Editing a nanobody against 4-oxalocrotonate tautomerase

The nanobody covers a patch of the bacterial enzyme 4-oxalocrotonate tautomerase that brings together both ends of the target sequence. A helix and tail at the C-terminus offer valine and leucine side chains, while the N-terminal methionine, a strand and several loops add a mix of nonpolar, polar and charged groups.

Target sequence: MPFNKLHVPQSLPAETCRQINDLLHDSLVETCGVNAEDYFCLIARYAPDDMILHPTYLGQRDAAQTIIIDITLLAGRSDDQKEALYRDVRQRLAAIGFPPDNSILYLTENGPIDWSFSQDGSVKKVLGL

Starting nanobody: QVQLVESGGGLVQAGGSLRLSCAASGFIISYFEAHWYRQAPGKEREWVAAINARTGSTHYADSVKGRFTISRDNAKNTVYLQMNSLKPEDTAVYYCNVVNTLFPELGVEYWGQGTQVTVSS

This is the structural model for those sequences.
Amino acid sequence: MPFNKLHVPQSLPAETCRQINDLLHDSLVETCGVNAEDYFCLIARYAPDDMILHPTYLGQRDAAQTIIIDITLLAGRSDDQKEALYRDVRQRLAAIGFPPDNSILYLTENGPIDWSFSQDGSVKKVLGL
Amino acid sequence: QVQLVESGGGLVQAGGSLRLSCAASGFIISYFEAHWYRQAPGKEREWVAAINARTGSTHYADSVKGRFTISRDNAKNTVYLQMNSLKPEDTAVYYCNVVNTLFPELGVEYWGQGTQVTVSS
């Protein structure tokens, strides 16, 4: 179950944000076995002075054209699946105009107890885990 | 604590009807795709019917289509199999199975103990 946040320059058009969300979701399905019906994403927009990104930390980037892909995901994926995810997302982003160094992906993993979607309780509780 | 318990089986004459129940405890059945399977003596277990967790859409094996109806009552945390126009070949142990398809990465699946259905000619 992924919950994603896209941190983007405020100038990025809404349709582009939707394209990025769609390609991220498709990549999570293909590389990490995410259910195709699991789509949760927030779009956070930043003024130029509110994105303070090192221009050359492990790459070269222009903060005005850089997106940060913040993924919260249920644990259990292998290193190979995560490497495939990062590679596939960057490939798809490059296809729509985001050079490899102008995207930063980071992933936070948690367990079934860490998710609650309803008054029924955690994912752990509702599934009997 | 997790339990999936079938009931409602028994002896019935051909042409009769039975309703099987599959009651869940320790988890919420509406987060699961539910299935009925059956196994006659000396035969492989066969799939009978399914109800989708999200949409509630139903699917049936050709051998039971038009005679059996799977349904779900989320308030009672229970899945049902209504069996009409029963035939001797429907004689089997009927098993309830639930699989979580909303979080497939967790691989959660439960089986009931089975309930005997016997159809006499």

Numbering is sequential along each chain, with no antibody scheme applied. Structures and outcomes are computed rather than measured, so each change in binding reflects how a model rates that variant's predicted interface.

At the start, the binder's CDR1 loop lies along target V126 and L127, R54 in CDR2 pairs with target E37, and CDR3 reaches target M1, N35, L74, R77 and the C-terminal region. Each trial edits the best design so far, called the parent sequence, and is compared with it.

Trial 1, G26Y/Y31Q, is predicted to leave binding about the same. Binder position 26 only grazes target K125 and G128, whether it is glycine or tyrosine. Q31 still rests on target V126 but lacks the tyrosine's hydrogen bond to S118, which suggests that this bond is dispensable here. The edits are not kept.

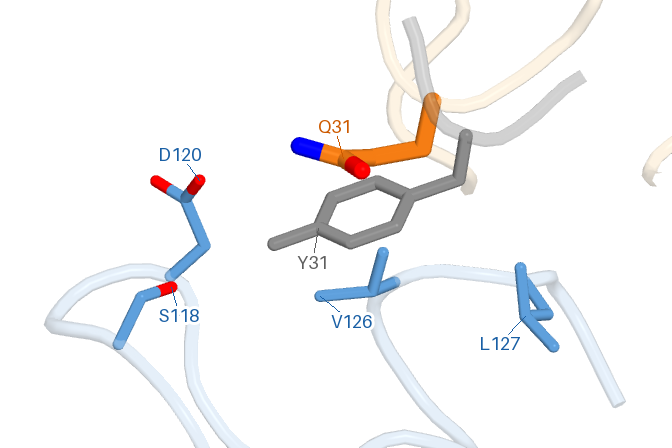
Y31Q is shown near target S118, D120, V126 and L127, with the old side chain gray, the new one orange and the target's residues blue. These views use one predicted model apiece and draw its polar contacts as dashes; some don't hold up in repeat predictions, and the text doesn't count them.

In trial 2, F27H/Y110H is expected to hurt binding and is dropped. H27 lies against target L127 as the phenylalanine does. H110, however, loses the tyrosine's hydrogen bonds to the backbone of target L127 and G128. The shorter side chain probably cannot reach them, though either edit could contribute to the result.

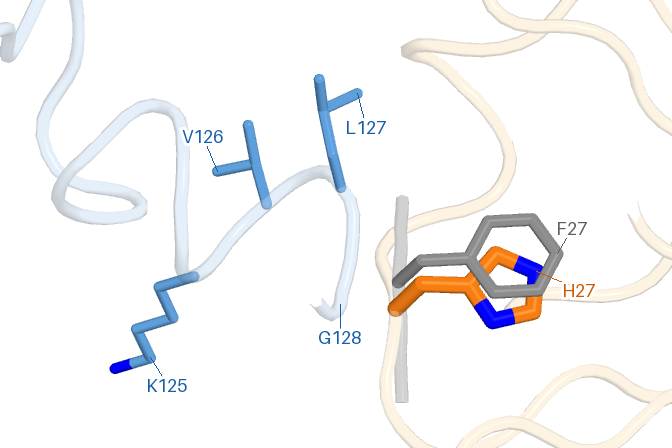
F27H is shown beside target K125, V126, L127 and G128.

Trial 3 makes V108S, which is predicted to be harmless but brings no gain. The valine sits against target L129, whereas the smaller, polar serine only skims L127 and L129. Binder L106 picks up contact with L129, perhaps compensating. The parent sequence stays as it is.

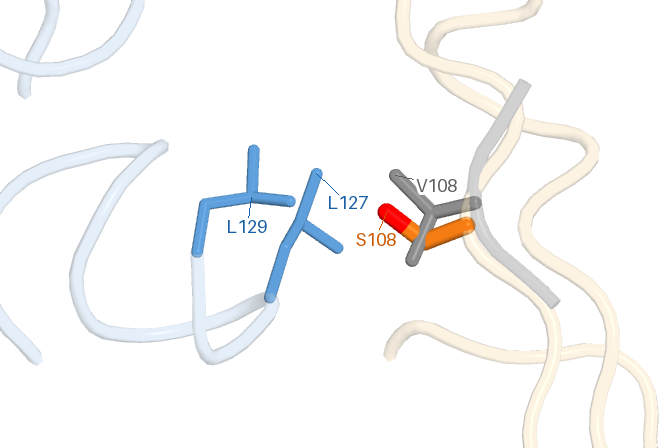
V108S is shown with target L127 and L129.

With I28V/R54Q in trial 4, predicted binding hardly changes. V28 loses touch with target D120 but retains its contact and backbone hydrogen bond with V126. Q54 gives up the arginine's salt bridge to target E37 and finds no lasting partner. That bridge seems to add little, as is common for charge pairs on a protein surface. Neither edit is carried forward.

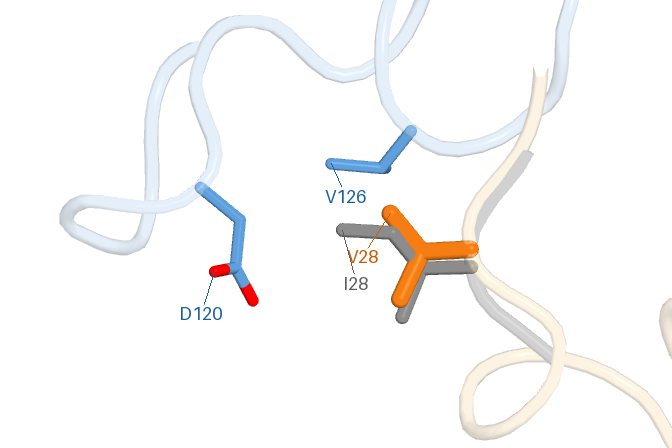
I28V is shown with target D120 and V126.

Trial 5, F27L, is predicted to be neutral and is set aside. The binder's phenylalanine leans on target L127, while leucine makes only glancing contact with V126, L127 and G128. An aromatic ring therefore appears optional at this position.

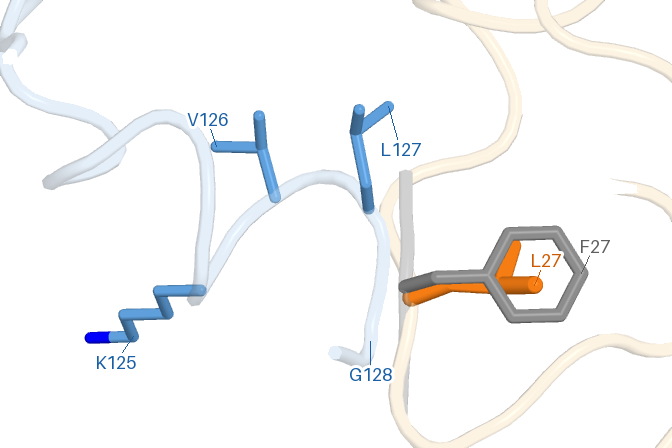
F27L is shown near target K125, V126, L127 and G128.

The R54L/N100L variant of trial 6 is predicted to bind worse and is discarded. L54 touches target E37 without a salt bridge, and L100 meets target L127 as the asparagine does. Elsewhere, the binder's hydrogen bonds to target S118 and N35 disappear. Since trial 4 tolerates losing the bridge, the cost may come from placing a nonpolar group beside E37 or from L100 disturbing the neighbouring loops.

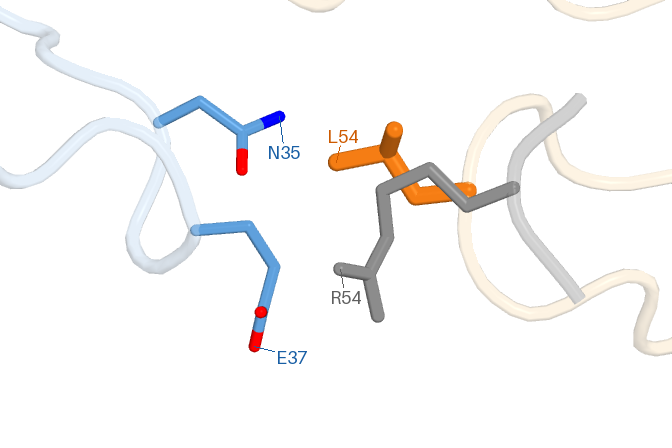
R54L is shown with target N35 and E37.

Trial 7 makes Y31H, with little expected effect on binding. Histidine stays against target V126 and hydrogen bonds to D120 in place of S118. A polar ring at this binder position can apparently use either partner. The parent sequence keeps its tyrosine.

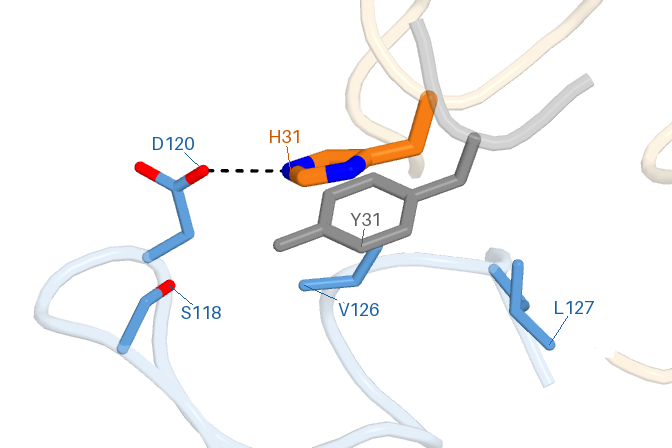
Y31H is shown among target S118, D120, V126 and L127.

In trial 8, T101V is predicted to make no real difference and is not adopted. This CDR3 residue hydrogen bonds to target N35 through its backbone, which valine can do as well as threonine. The neighbouring bond from binder L102 to N35 is lost at no apparent cost.

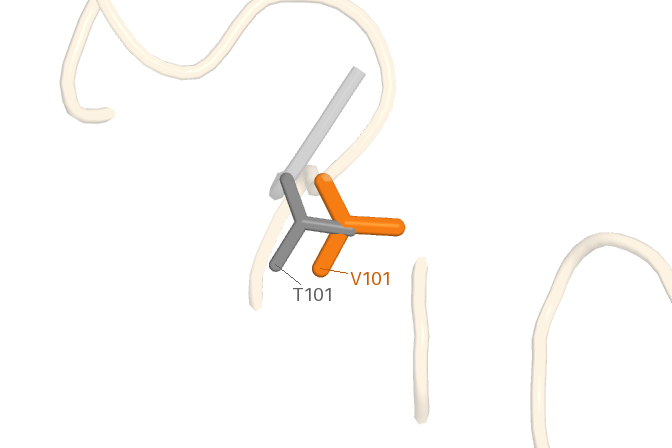
T101V is shown with no target residue close enough to draw.

Trial 9, N52T/L102F, is expected to help binding. Position 52 in CDR2 has no stable target contact before or after. In CDR3, F102 only brushes target L127, and the backbone bonds from binder positions 101 and 102 to target N35 are gone, as is the salt bridge to E37. Meanwhile, binder F103 gains contact with target L74 and W115, and binder E105 settles against M1. The benefit may be indirect, through a better seated CDR3, but it cannot be assigned to either edit alone. Both enter the parent sequence.

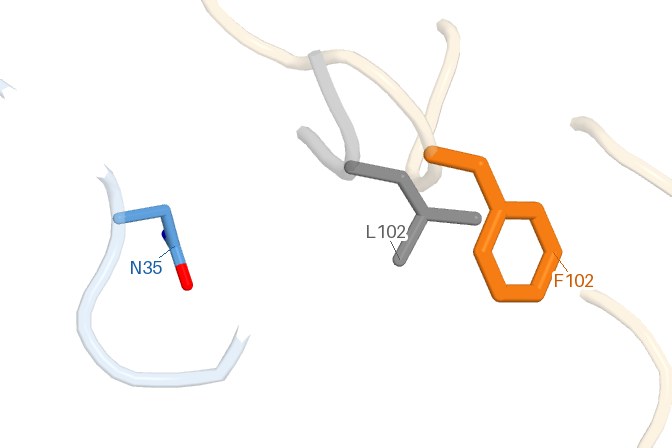
L102F is shown with target N35.

In trial 10, F27A/F103G is predicted to be very harmful and is rejected. A27 still touches target L127. Binder F103 nestles among target M1, L74, W115, F117 and V123, and glycine trades all of that for a backbone hydrogen bond to D38. The nanobody also shifts on the target, and its E105 lets go of M1. Emptying a hydrophobic pocket and loosening the loop is the likeliest cause, although F27A may share in it.

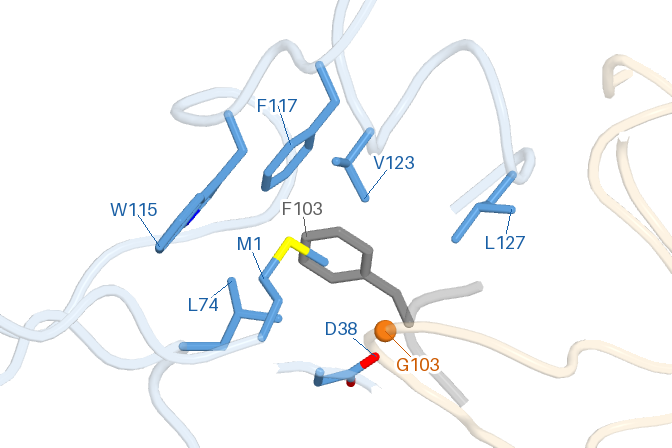
F103G is shown amid target M1, D38, L74, W115, F117 and V123.

Trial 11 makes Y31L/F32L in CDR1, and the variant is predicted to bind far worse. In the current parent sequence, Y31 touches target D120 and hydrogen bonds to it, and leucine does neither. Yet the two leucines still meet target V126 and L127, so the contacts do not fully explain so large a drop. The rings may fit this helix more closely or support the loop's shape. Both aromatic residues stay.

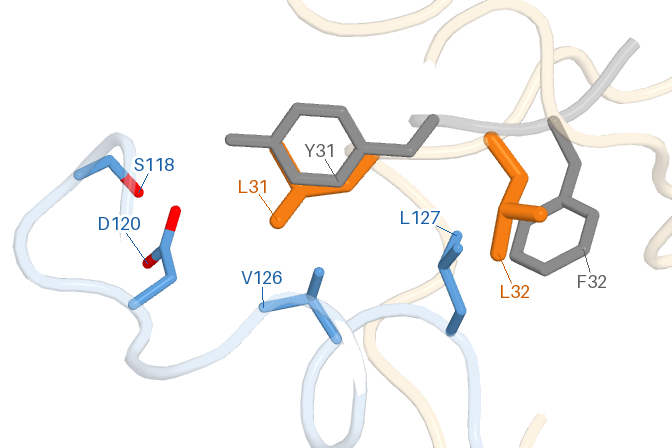
Y31L/F32L is shown with target S118, D120, V126 and L127.

F32K/E105R, in trial 12, is expected to hurt binding greatly and is dropped. Binder E105 forms a salt bridge with target R77 and a hydrogen bond to the backbone of M1. Arginine loses both, bonding instead to the backbone of target G76 and bringing positive charge close to R77. K32 adds a hydrogen bond to the backbone of target L127, but binder Y110 loses its bonds to L127 and G128. Charge repulsion is a plausible cause, with the disturbed tail contacts another.

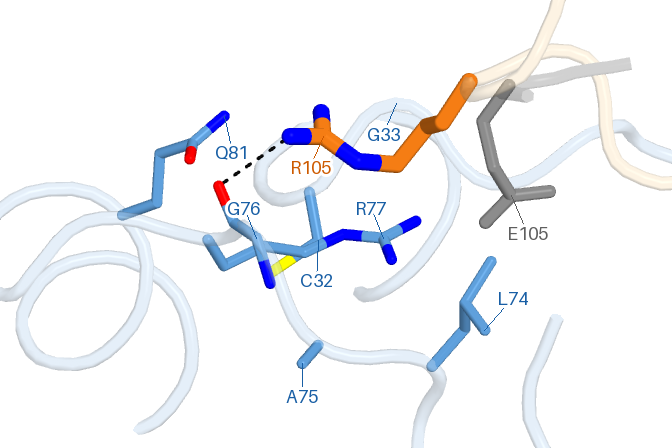
E105R is shown near target L74, A75, G76 and R77.

Trial 13, F32R/Y110N, is predicted to be harmful, leaving the parent sequence unchanged. R32 lies on target L127 and hydrogen bonds to its backbone, while the short N110 loses the tyrosine's hold on L127 and G128. As in trials 2 and 12, weaker predicted binding accompanies the loss of those tyrosine bonds, though none of these trials isolates their role.

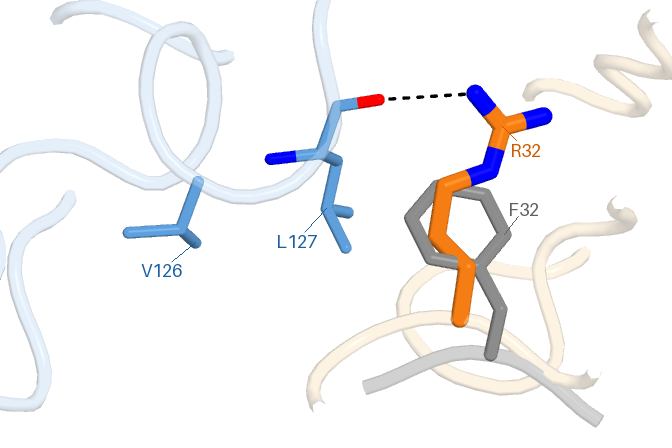
F32R is shown with target V126 and L127.

In trial 14, the F103H variant is predicted to bind worse and is not kept. Histidine retains target M1 but loses L74, W115, F117 and V123. New contacts from binder F102 to target N35, E37 and D38 evidently do not make up for this. Together with the glycine variant, this single edit suggests that the pocket prefers a large nonpolar side chain.

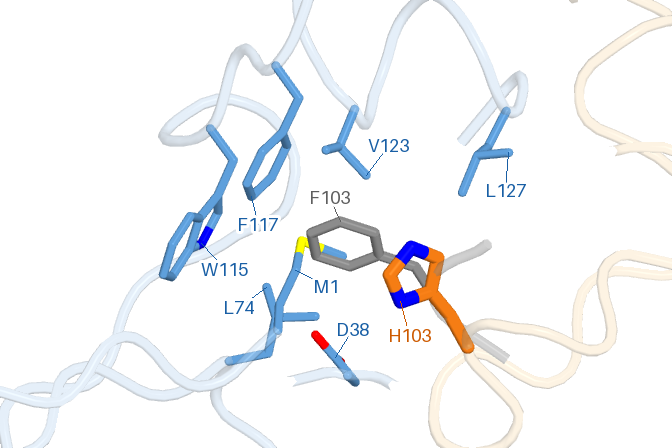
F103H is shown amid target M1, L74, W115, F117 and V123.

Trial 15 makes T55D/S57E, and binding is expected to stay much the same. Neither CDR2 position engages the target before or after, so the added negative charges probably face solvent. The edits are left behind.

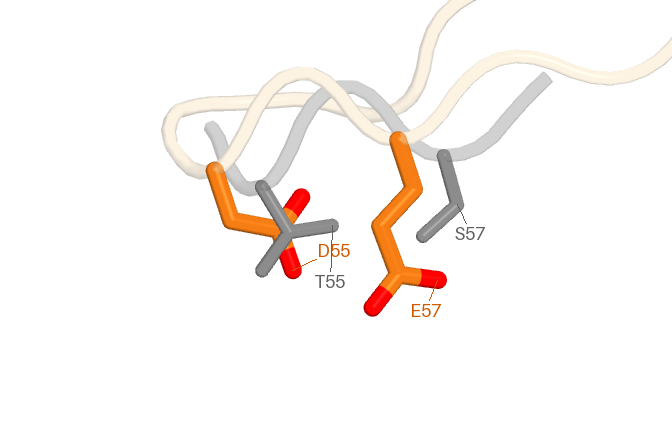
T55D/S57E is shown with no target residue near enough to draw.

In trial 16, P104V is predicted to be helpful and joins the parent sequence. Valine rests on target N35 just as proline does, while binder F103 loses contact with target L74 and binder L106 with target L129. These contacts do not explain the gain. One possibility is that removing proline's backbone constraint lets CDR3 take a more comfortable shape.

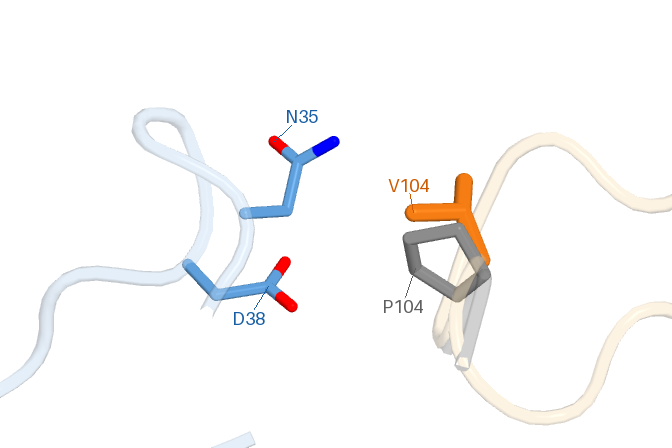
P104V is shown with target N35 and D38.

The best design overall carries N52T/L102F/P104V. It is predicted to bind far better than the starting nanobody, with moderate confidence in the modelled interface.

Final nanobody: QVQLVESGGGLVQAGGSLRLSCAASGFIISYFEAHWYRQAPGKEREWVAAITARTGSTHYADSVKGRFTISRDNAKNTVYLQMNSLKPEDTAVYYCNVVNTFFVELGVEYWGQGTQVTVSS

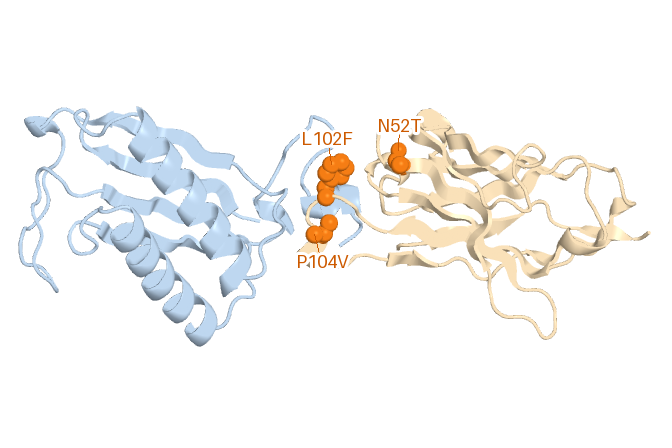
The whole final complex is shown with the target pale blue, the binder pale orange and the side chains changed by N52T/L102F/P104V as orange spheres.

Against this target, the predictions favor a CDR3 that places a large hydrophobic ring, F103, among target M1, W115, F117 and V123. They also favor an acidic residue at binder position 105, facing target R77, and a tyrosine at 110 that reaches the backbone of target L127 and G128. In CDR1, they favor an aromatic F32 against target L127, beside a residue at 31 that covers V126 and carries a polar group, whether tyrosine, histidine or glutamine. Of these preferences, only the one for F103 rests on an isolated loss. Nonpolar binder residues F27, I28, L106 and V108 fill out the interface.

The predicted gains come from edits outside those anchors: valine at binder position 104, and phenylalanine at 102 together with threonine at 52. Adding acidic residues to CDR2 or preserving its salt bridge to target E37 appears to offer little. The predictions argue against a small or polar residue at binder position 103, a positive charge facing target R77, a shorter side chain in place of binder Y110, and replacing both Y31 and F32 with leucine.